Nanobody mutants against Immunity protein 22

The target was Immunity protein 22 from Bacillota, or possibly one domain of it. Its binding site combined an acidic stretch of loop and helix, a neighbouring lysine-bearing helix, and a strand rich in aromatic residues.

Target sequence: MKTYYVWIGTFEECDFEEYWDNETYENETELWKKGQRAKPGEDLKCGFCKEMGLEEFDKKDFWFSVRTSLCNTRELAKDYIADLDEFERKCKEKGILEGNVIWGVSVDDFPDLEPEACGSMAYVGEVEC

Starting nanobody (VHH) sequence: QLQLVESGGGLVQAGGSMRLSCAASGTVSEYAVGWHRQAPGKQRELVARIMFGYTKYDDSVKGRFTISRDNTKNTVYLQMNSLKVEDTAVYYCAAMALTYRPGSGDDFGYWGQGTQVTVSS

Predicted structure:
Amino acid sequence: MKTYYVWIGTFEECDFEEYWDNETYENETELWKKGQRAKPGEDLKCGFCKEMGLEEFDKKDFWFSVRTSLCNTRELAKDYIADLDEFERKCKEKGILEGNVIWGVSVDDFPDLEPEACGSMAYVGEVEC
Amino acid sequence: QLQLVESGGGLVQAGGSMRLSCAASGTVSEYAVGWHRQAPGKQRELVARIMFGYTKYDDSVKGRFTISRDNTKNTVYLQMNSLKVEDTAVYYCAAMALTYRPGSGDDFGYWGQGTQVTVSS
Repeated sequence: MKTYYVWIGTFEECDFEEYWDNETYENETELWKKGQRAKPGEDLKCGFCKEMGLEEFDKKDFWFSVRTSLCNTRELAKDYIADLDEFERKCKEKGILEGNVIWGVSVDDFPDLEPEACGSMAYVGEVEC
Repeated sequence: QLQLVESGGGLVQAGGSMRLSCAASGTVSEYAVGWHRQAPGKQRELVARIMFGYTKYDDSVKGRFTISRDNTKNTVYLQMNSLKVEDTAVYYCAAMALTYRPGSGDDFGYWGQGTQVTVSS
């Protein structure tokens, strides 16, 4: 059982992919390290990496679900979170009632994150999954 | 595993039209499906995407390209009108997962092999 930082948000269209997908920045960074390209600017980072001050994160370190419409927090979390009653209580305490995206990032792999610095999603807390 | 096969590319004169097809081996409703293109020596770029009936287009193709989906055939189309020489590229169909978890056996993205579109002046 792993602990994750968990956020809930509302994204229009395909905007969530641009939030988590850092591949373009990471590929350009590798070319820069090989002397083949200029150092990429911060504007090429995905939204998450910009907000968290990260250069990269491993695809094994996260999970997500994107839904077709706004869902309550329990429905968003049901396939990811072990204690849904506790999760729903955490959400209610923070005034988080619904969203169409839920996003989890491994605490063990990123122990020094400042999850409240996320401006794009509402931070729920550290949650066992 | 989802497999994607592009077809419909080829040579066309500037100002012409072409329709690309992306046939999927299974249901694509659980994916954001899109077309990307890559010209020689350039980064692969998103051209158009369809998700939950919503569409999004790169600014360079708005008004000229239309993405659509036929769920009964598990096929996504890109209708390209008013083609320009700068549209010359390999066009890739891609399906990006709407749900993902490590160790599920699923990947978060699948790509086709690509189809060449060449626009001559």

All structures and binding effects described here were computed, not measured. Residues are numbered sequentially along each chain, not by an antibody scheme. Every mutation was in the nanobody, and each mutant was built on and compared with the best design so far, called the reference.

1. K56R with Y100W was predicted to leave binding about the same. In CDR2, Lys56 had formed a salt bridge with target Asp15, whereas arginine paired with target Glu18. In CDR3, tryptophan kept the tyrosine's contacts with target Lys59, Phe62 and Phe64 and added a hydrogen bond to the Phe62 backbone. These conservative changes brought no net gain and were not kept.

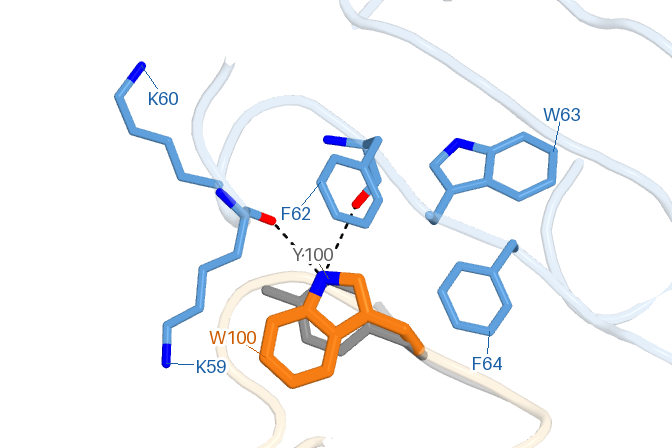
Y100W beside target Lys59, Phe62 and Phe64, with the old side chain gray, the new one orange and target residues blue. Dashes in these pictures mark polar contacts in a single prediction; the text goes by what most predictions agree on, which may be fewer bonds.

2. M96L, in CDR3, made little difference to predicted binding. Methionine had rested against target Glu17, and leucine touched both Glu17 and Trp20. One nonpolar side chain apparently served as well as the other, so the starting design remained the reference.

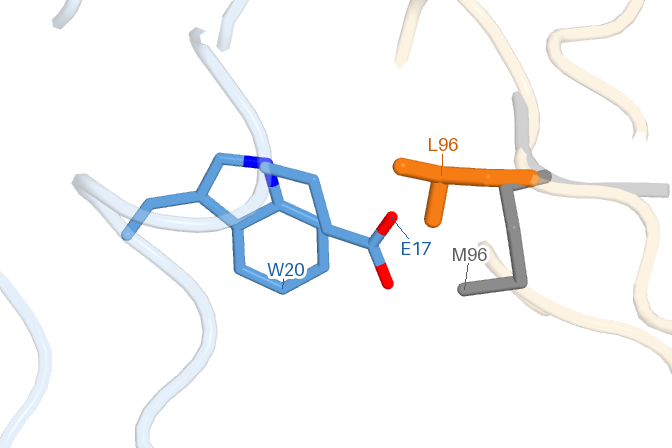
M96L with target Glu17 and Trp20.

3. Together, R49Y and F108Q were predicted to diminish binding. Arg49 in CDR2 had formed a salt bridge with target Glu17, and Phe108 in CDR3 had lain against target Trp20 and Lys59. The mutant could not be placed reliably on the target. Losing either the charge or the nonpolar ring may have been responsible.

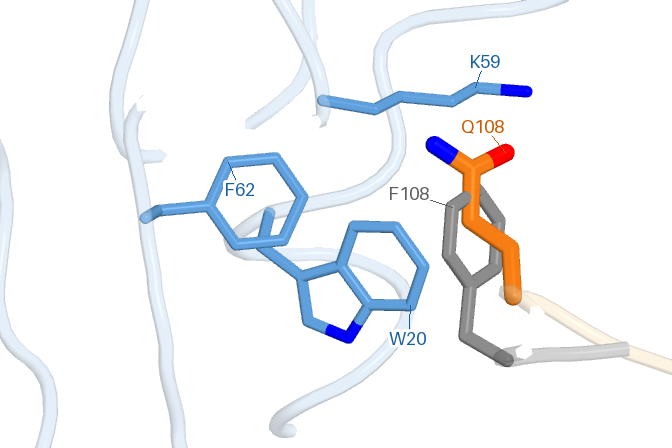
F108Q, overlaid on the reference pose, with target Trp20, Lys59 and Phe62.

4. P102M was predicted to diminish binding sharply. This CDR3 proline had nestled against target Lys60, Phe62 and Trp63, and the mutant had no dependable binding geometry. Proline restricts its own backbone, so a flexible methionine may have cost the loop both its shape and its close fit.

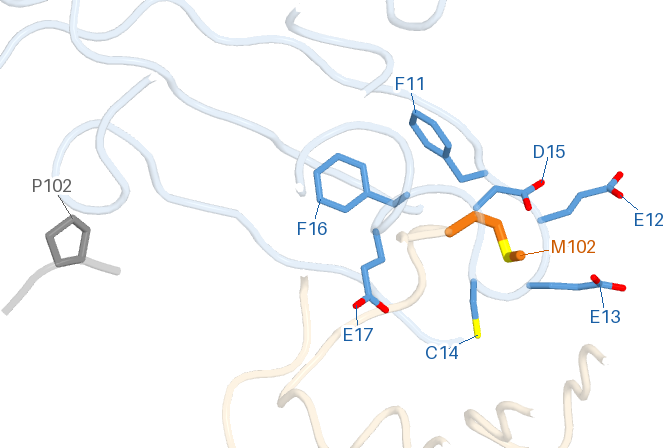
P102M, overlaid on the reference pose, with target residues Phe11 through Glu17.

5. Predicted binding diminished with the CDR3 pair L98I and R101E. Leu98 had met target Val66 through packing and backbone hydrogen bonding, while Arg101 had touched target Tyr80 and hydrogen-bonded to the backbone of target Asp79. The new contacts were uncertain. Glutamate may have been repelled by Asp79, or the β-branched isoleucine may have fitted poorly.

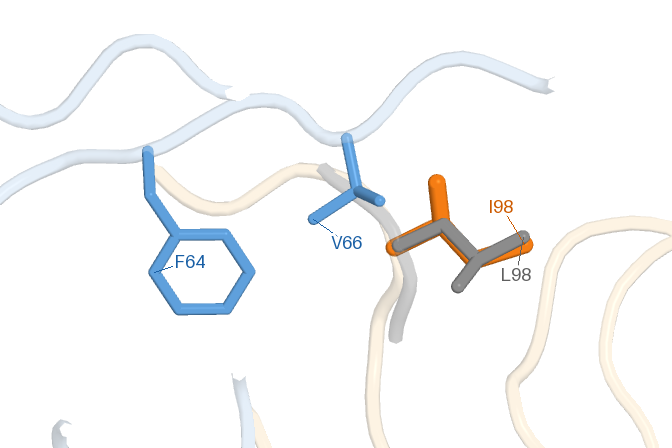
L98I with target Phe64 and Val66.

6. M96H with G109R was predicted to boost binding greatly. Where methionine had touched only target Glu17, histidine also reached Trp20 and hydrogen-bonded to Asp21. Gly109 in CDR3 had made no lasting contact, but arginine formed salt bridges with target Asp21 and Glu23. The nanobody's framework Trp111 also gained a hydrogen bond to Glu23. The pair appeared to supply partners for unused acidic groups, and this mutant became the reference.

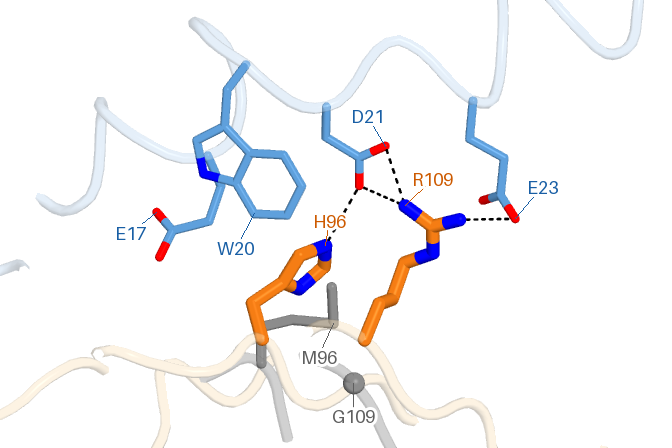
M96H and G109R with target Glu17, Trp20, Asp21 and Glu23.

7. Combining H96F and F108P strongly diminished predicted binding. Phenylalanine could not reproduce the histidine's hydrogen bond to target Asp21, and proline replaced a ring that had contacted target Trp20, Lys59, Phe62 and Phe64. Without a trustworthy model of the complex, this mutant alone could not show which change mattered.

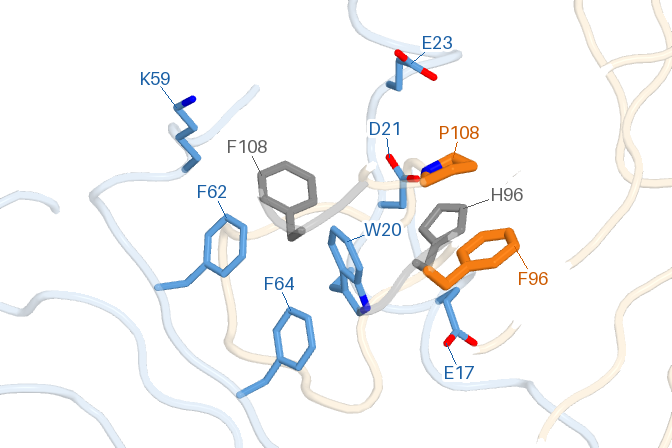
H96F and F108P, overlaid on the reference pose, with target Trp20, Asp21, Lys59 and Phe62.

8. L98G plus R109G was predicted to diminish binding severely. The glycines removed the leucine side chain that touched target Val66 and the arginine that paired with target Asp21 and Glu23. They may also have loosened CDR3, although the mutant's placement was too uncertain to tell.

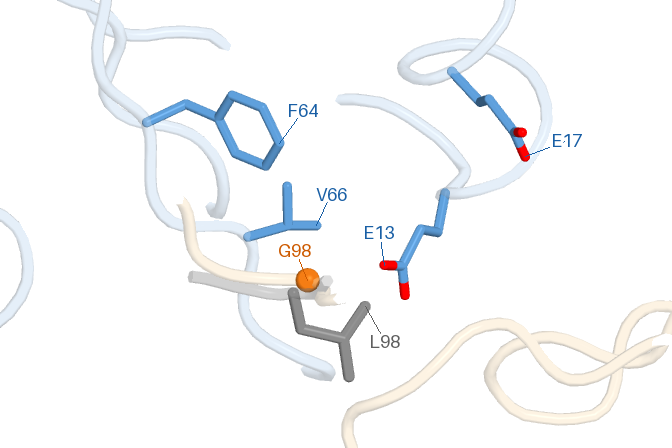
L98G with target Glu13, Glu17, Phe64 and Val66.

9. With R49Y and Y100W, predicted binding diminished greatly. Arg49 had engaged target Cys14 and Glu17, and Tyr100 had engaged target Lys59, Phe62 and Phe64. No reliable arrangement emerged for their replacements. Since Y100W had been tolerated in mutant 1, the loss of arginine was the likelier cause.

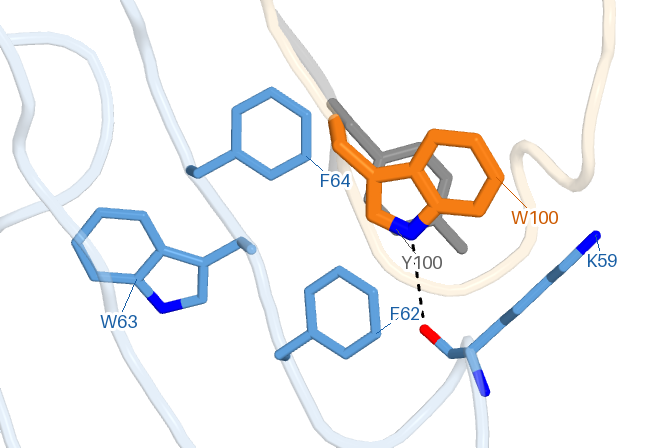
Y100W with target Lys59, Phe62, Trp63 and Phe64.

10. M51V, in CDR2, was predicted to boost binding. Both methionine and valine lay against target Cys14, so the contacts did not explain the gain. The shorter, less flexible side chain may have steadied the loop. Val51 was carried forward in the new reference.

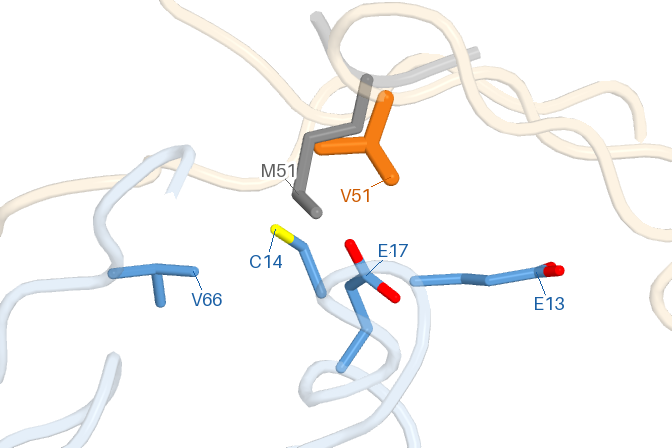
M51V with target Glu13, Cys14, Glu17 and Val66.

11. The reversion H96M diminished predicted binding. Methionine still touched target Glu17 and Trp20 but lost the contact and hydrogen bond with Asp21. Elsewhere, nanobody Ala32 left target Glu17, Arg109 packed less closely with Asp21, and Trp111 lost its hydrogen bond to target Glu23. Histidine thus contributed in its own right, perhaps partly by positioning its neighbours.

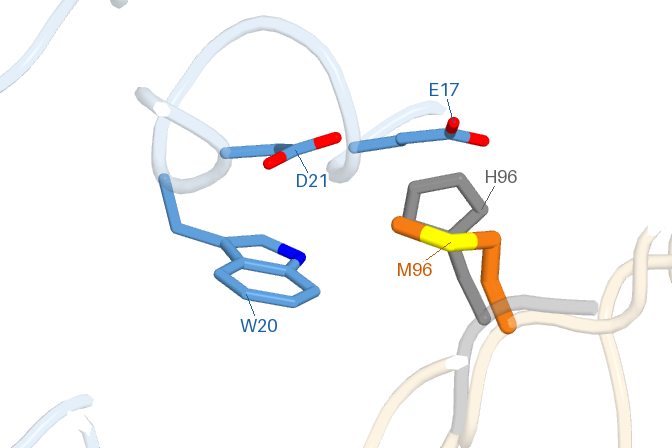
H96M with target Glu17, Trp20 and Asp21.

12. F52L with R109G was predicted to diminish binding steeply. Phe52 in CDR2 had spanned target Cys14, Arg67 and Thr68, whereas leucine reached only Thr68. Glycine gave up the salt bridges to target Asp21 and Glu23. Nanobody His96 lost packing with Asp21, and its new hydrogen bond to target Glu17 evidently did not offset these losses.

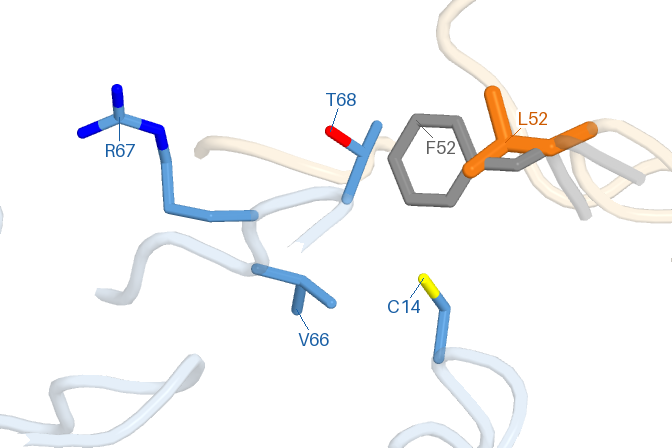
F52L with target Cys14, Arg67 and Thr68.

13. R49Q alone greatly diminished predicted binding. Arginine had formed salt bridges with target Asp15 and Glu17, while glutamine offered only a hydrogen bond to Glu17. That glutamate also gained a hydrogen bond from nanobody His96 and lost contact with Ala32. Along with the R49Y mutants, this suggested that position 49 needed positive charge and that polarity was not enough.

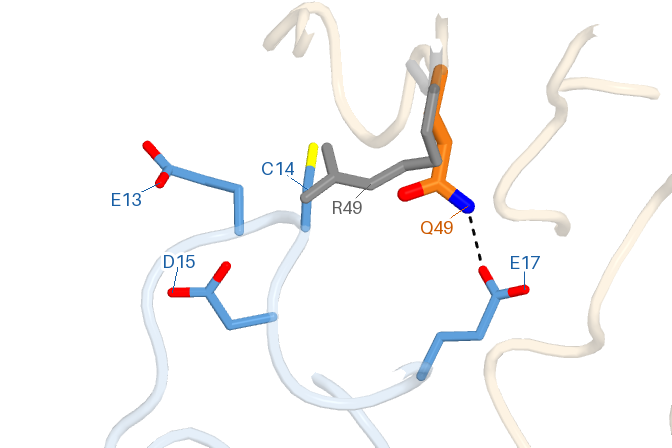
R49Q with target Cys14, Asp15 and Glu17.

14. H96L and T99D together left predicted binding essentially unchanged. Leucine kept the packing with target Glu17, Trp20 and Asp21 but lacked the hydrogen bond. In CDR3, Asp99 retained threonine's contact with target Ser65 and added hydrogen bonds to Ser65 and Tyr80. Nanobody Arg49 and Lys56 lost salt bridges to target Glu17 and Asp15, respectively, and Arg109 lost packing with Asp21. Gains and losses may have cancelled, and the reference stood.

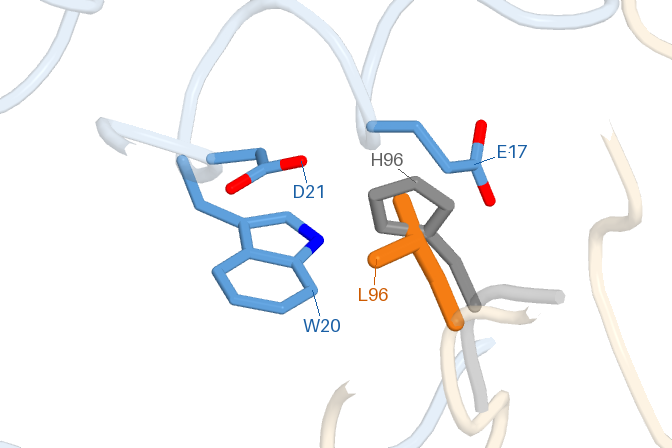
H96L with target Glu17, Trp20 and Asp21.

15. R109Y was predicted to diminish binding sharply. Tyrosine touched and hydrogen-bonded to target Glu23, but the arginine's salt bridges to Asp21 and Glu23 were gone. As at nanobody position 49, a neutral hydrogen-bond donor seemed a poor substitute for a cation among carboxylates.

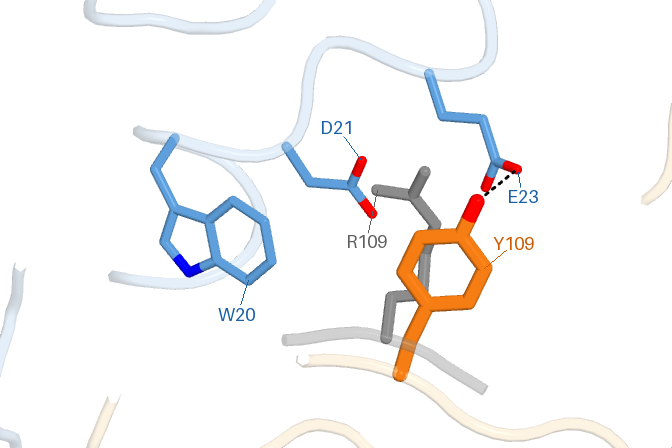
R109Y with target Trp20, Asp21 and Glu23.

16. Predicted binding diminished with L98S. Serine preserved the backbone hydrogen bond to target Val66 but lost the packing against it. Nanobody Arg49 also lost its salt bridge to target Glu17, and Phe52 its contact with target Arg67. Backbone pairing here apparently benefited from a nonpolar side chain alongside it.

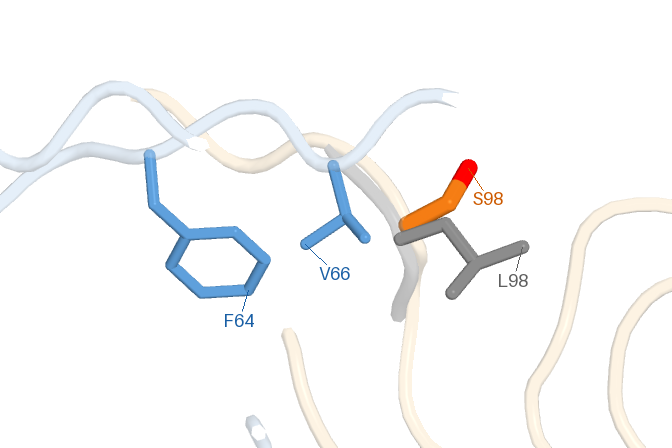
L98S with target Phe64 and Val66.

17. G53E with F108P was predicted to boost binding. Neither glycine nor glutamate at CDR2 position 53 made a persistent target contact. Pro108 kept the phenylalanine's contacts with target Trp20, Lys59 and Phe62 and also reached Phe64. Its compact ring may have suited this aromatic patch, but neither mutation was tested alone. Both were kept, and the result pointed to H96F as the likelier problem in mutant 7, although the backgrounds differed.

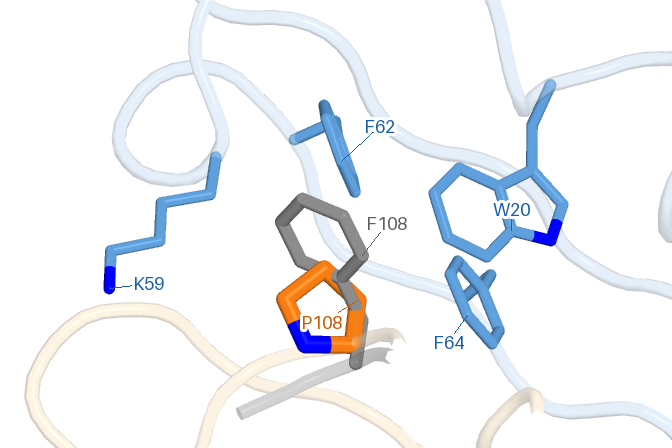
F108P with target Trp20, Lys59, Phe62 and Phe64.

Mutant 17 was the best design overall, carrying M51V, G53E, M96H, F108P and G109R. Its interface was modelled with confidence, and it was predicted to bind far better than the starting nanobody.

Final sequence: QLQLVESGGGLVQAGGSMRLSCAASGTVSEYAVGWHRQAPGKQRELVARIVFEYTKYDDSVKGRFTISRDNTKNTVYLQMNSLKVEDTAVYYCAAHALTYRPGSGDDPRYWGQGTQVTVSS

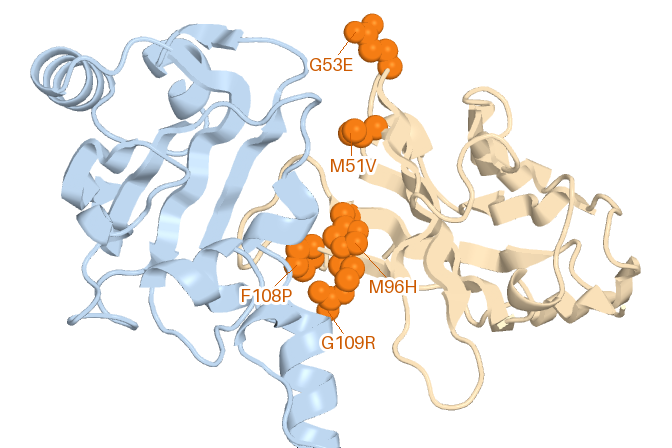
The final complex, with the target pale blue, the nanobody pale orange and side chains that differ from the start as orange spheres.

The predictions favored a binder that met the target's acidic stretch with positive charge: Arg49 facing target Asp15 and Glu17, and Arg109 facing target Asp21 and Glu23. At binder position 96 they favored a histidine hydrogen-bonded to Asp21, although leucine matched it when accompanied by T99D. Along the target's strand and aromatic patch, they favored backbone pairing with a nonpolar Leu98 and an aromatic residue at 100, together with Pro102. A nonpolar ring suited position 108, with proline preferred in combination with Glu53. In CDR2, valine was preferred to methionine at 51, while the evidence for Phe52, like that for Arg101 in CDR3, came only from a double mutant. The changes to avoid were neutralizing Arg49 or Arg109, trimming Leu98 to serine or glycine, and exchanging Pro102 for a flexible side chain such as methionine.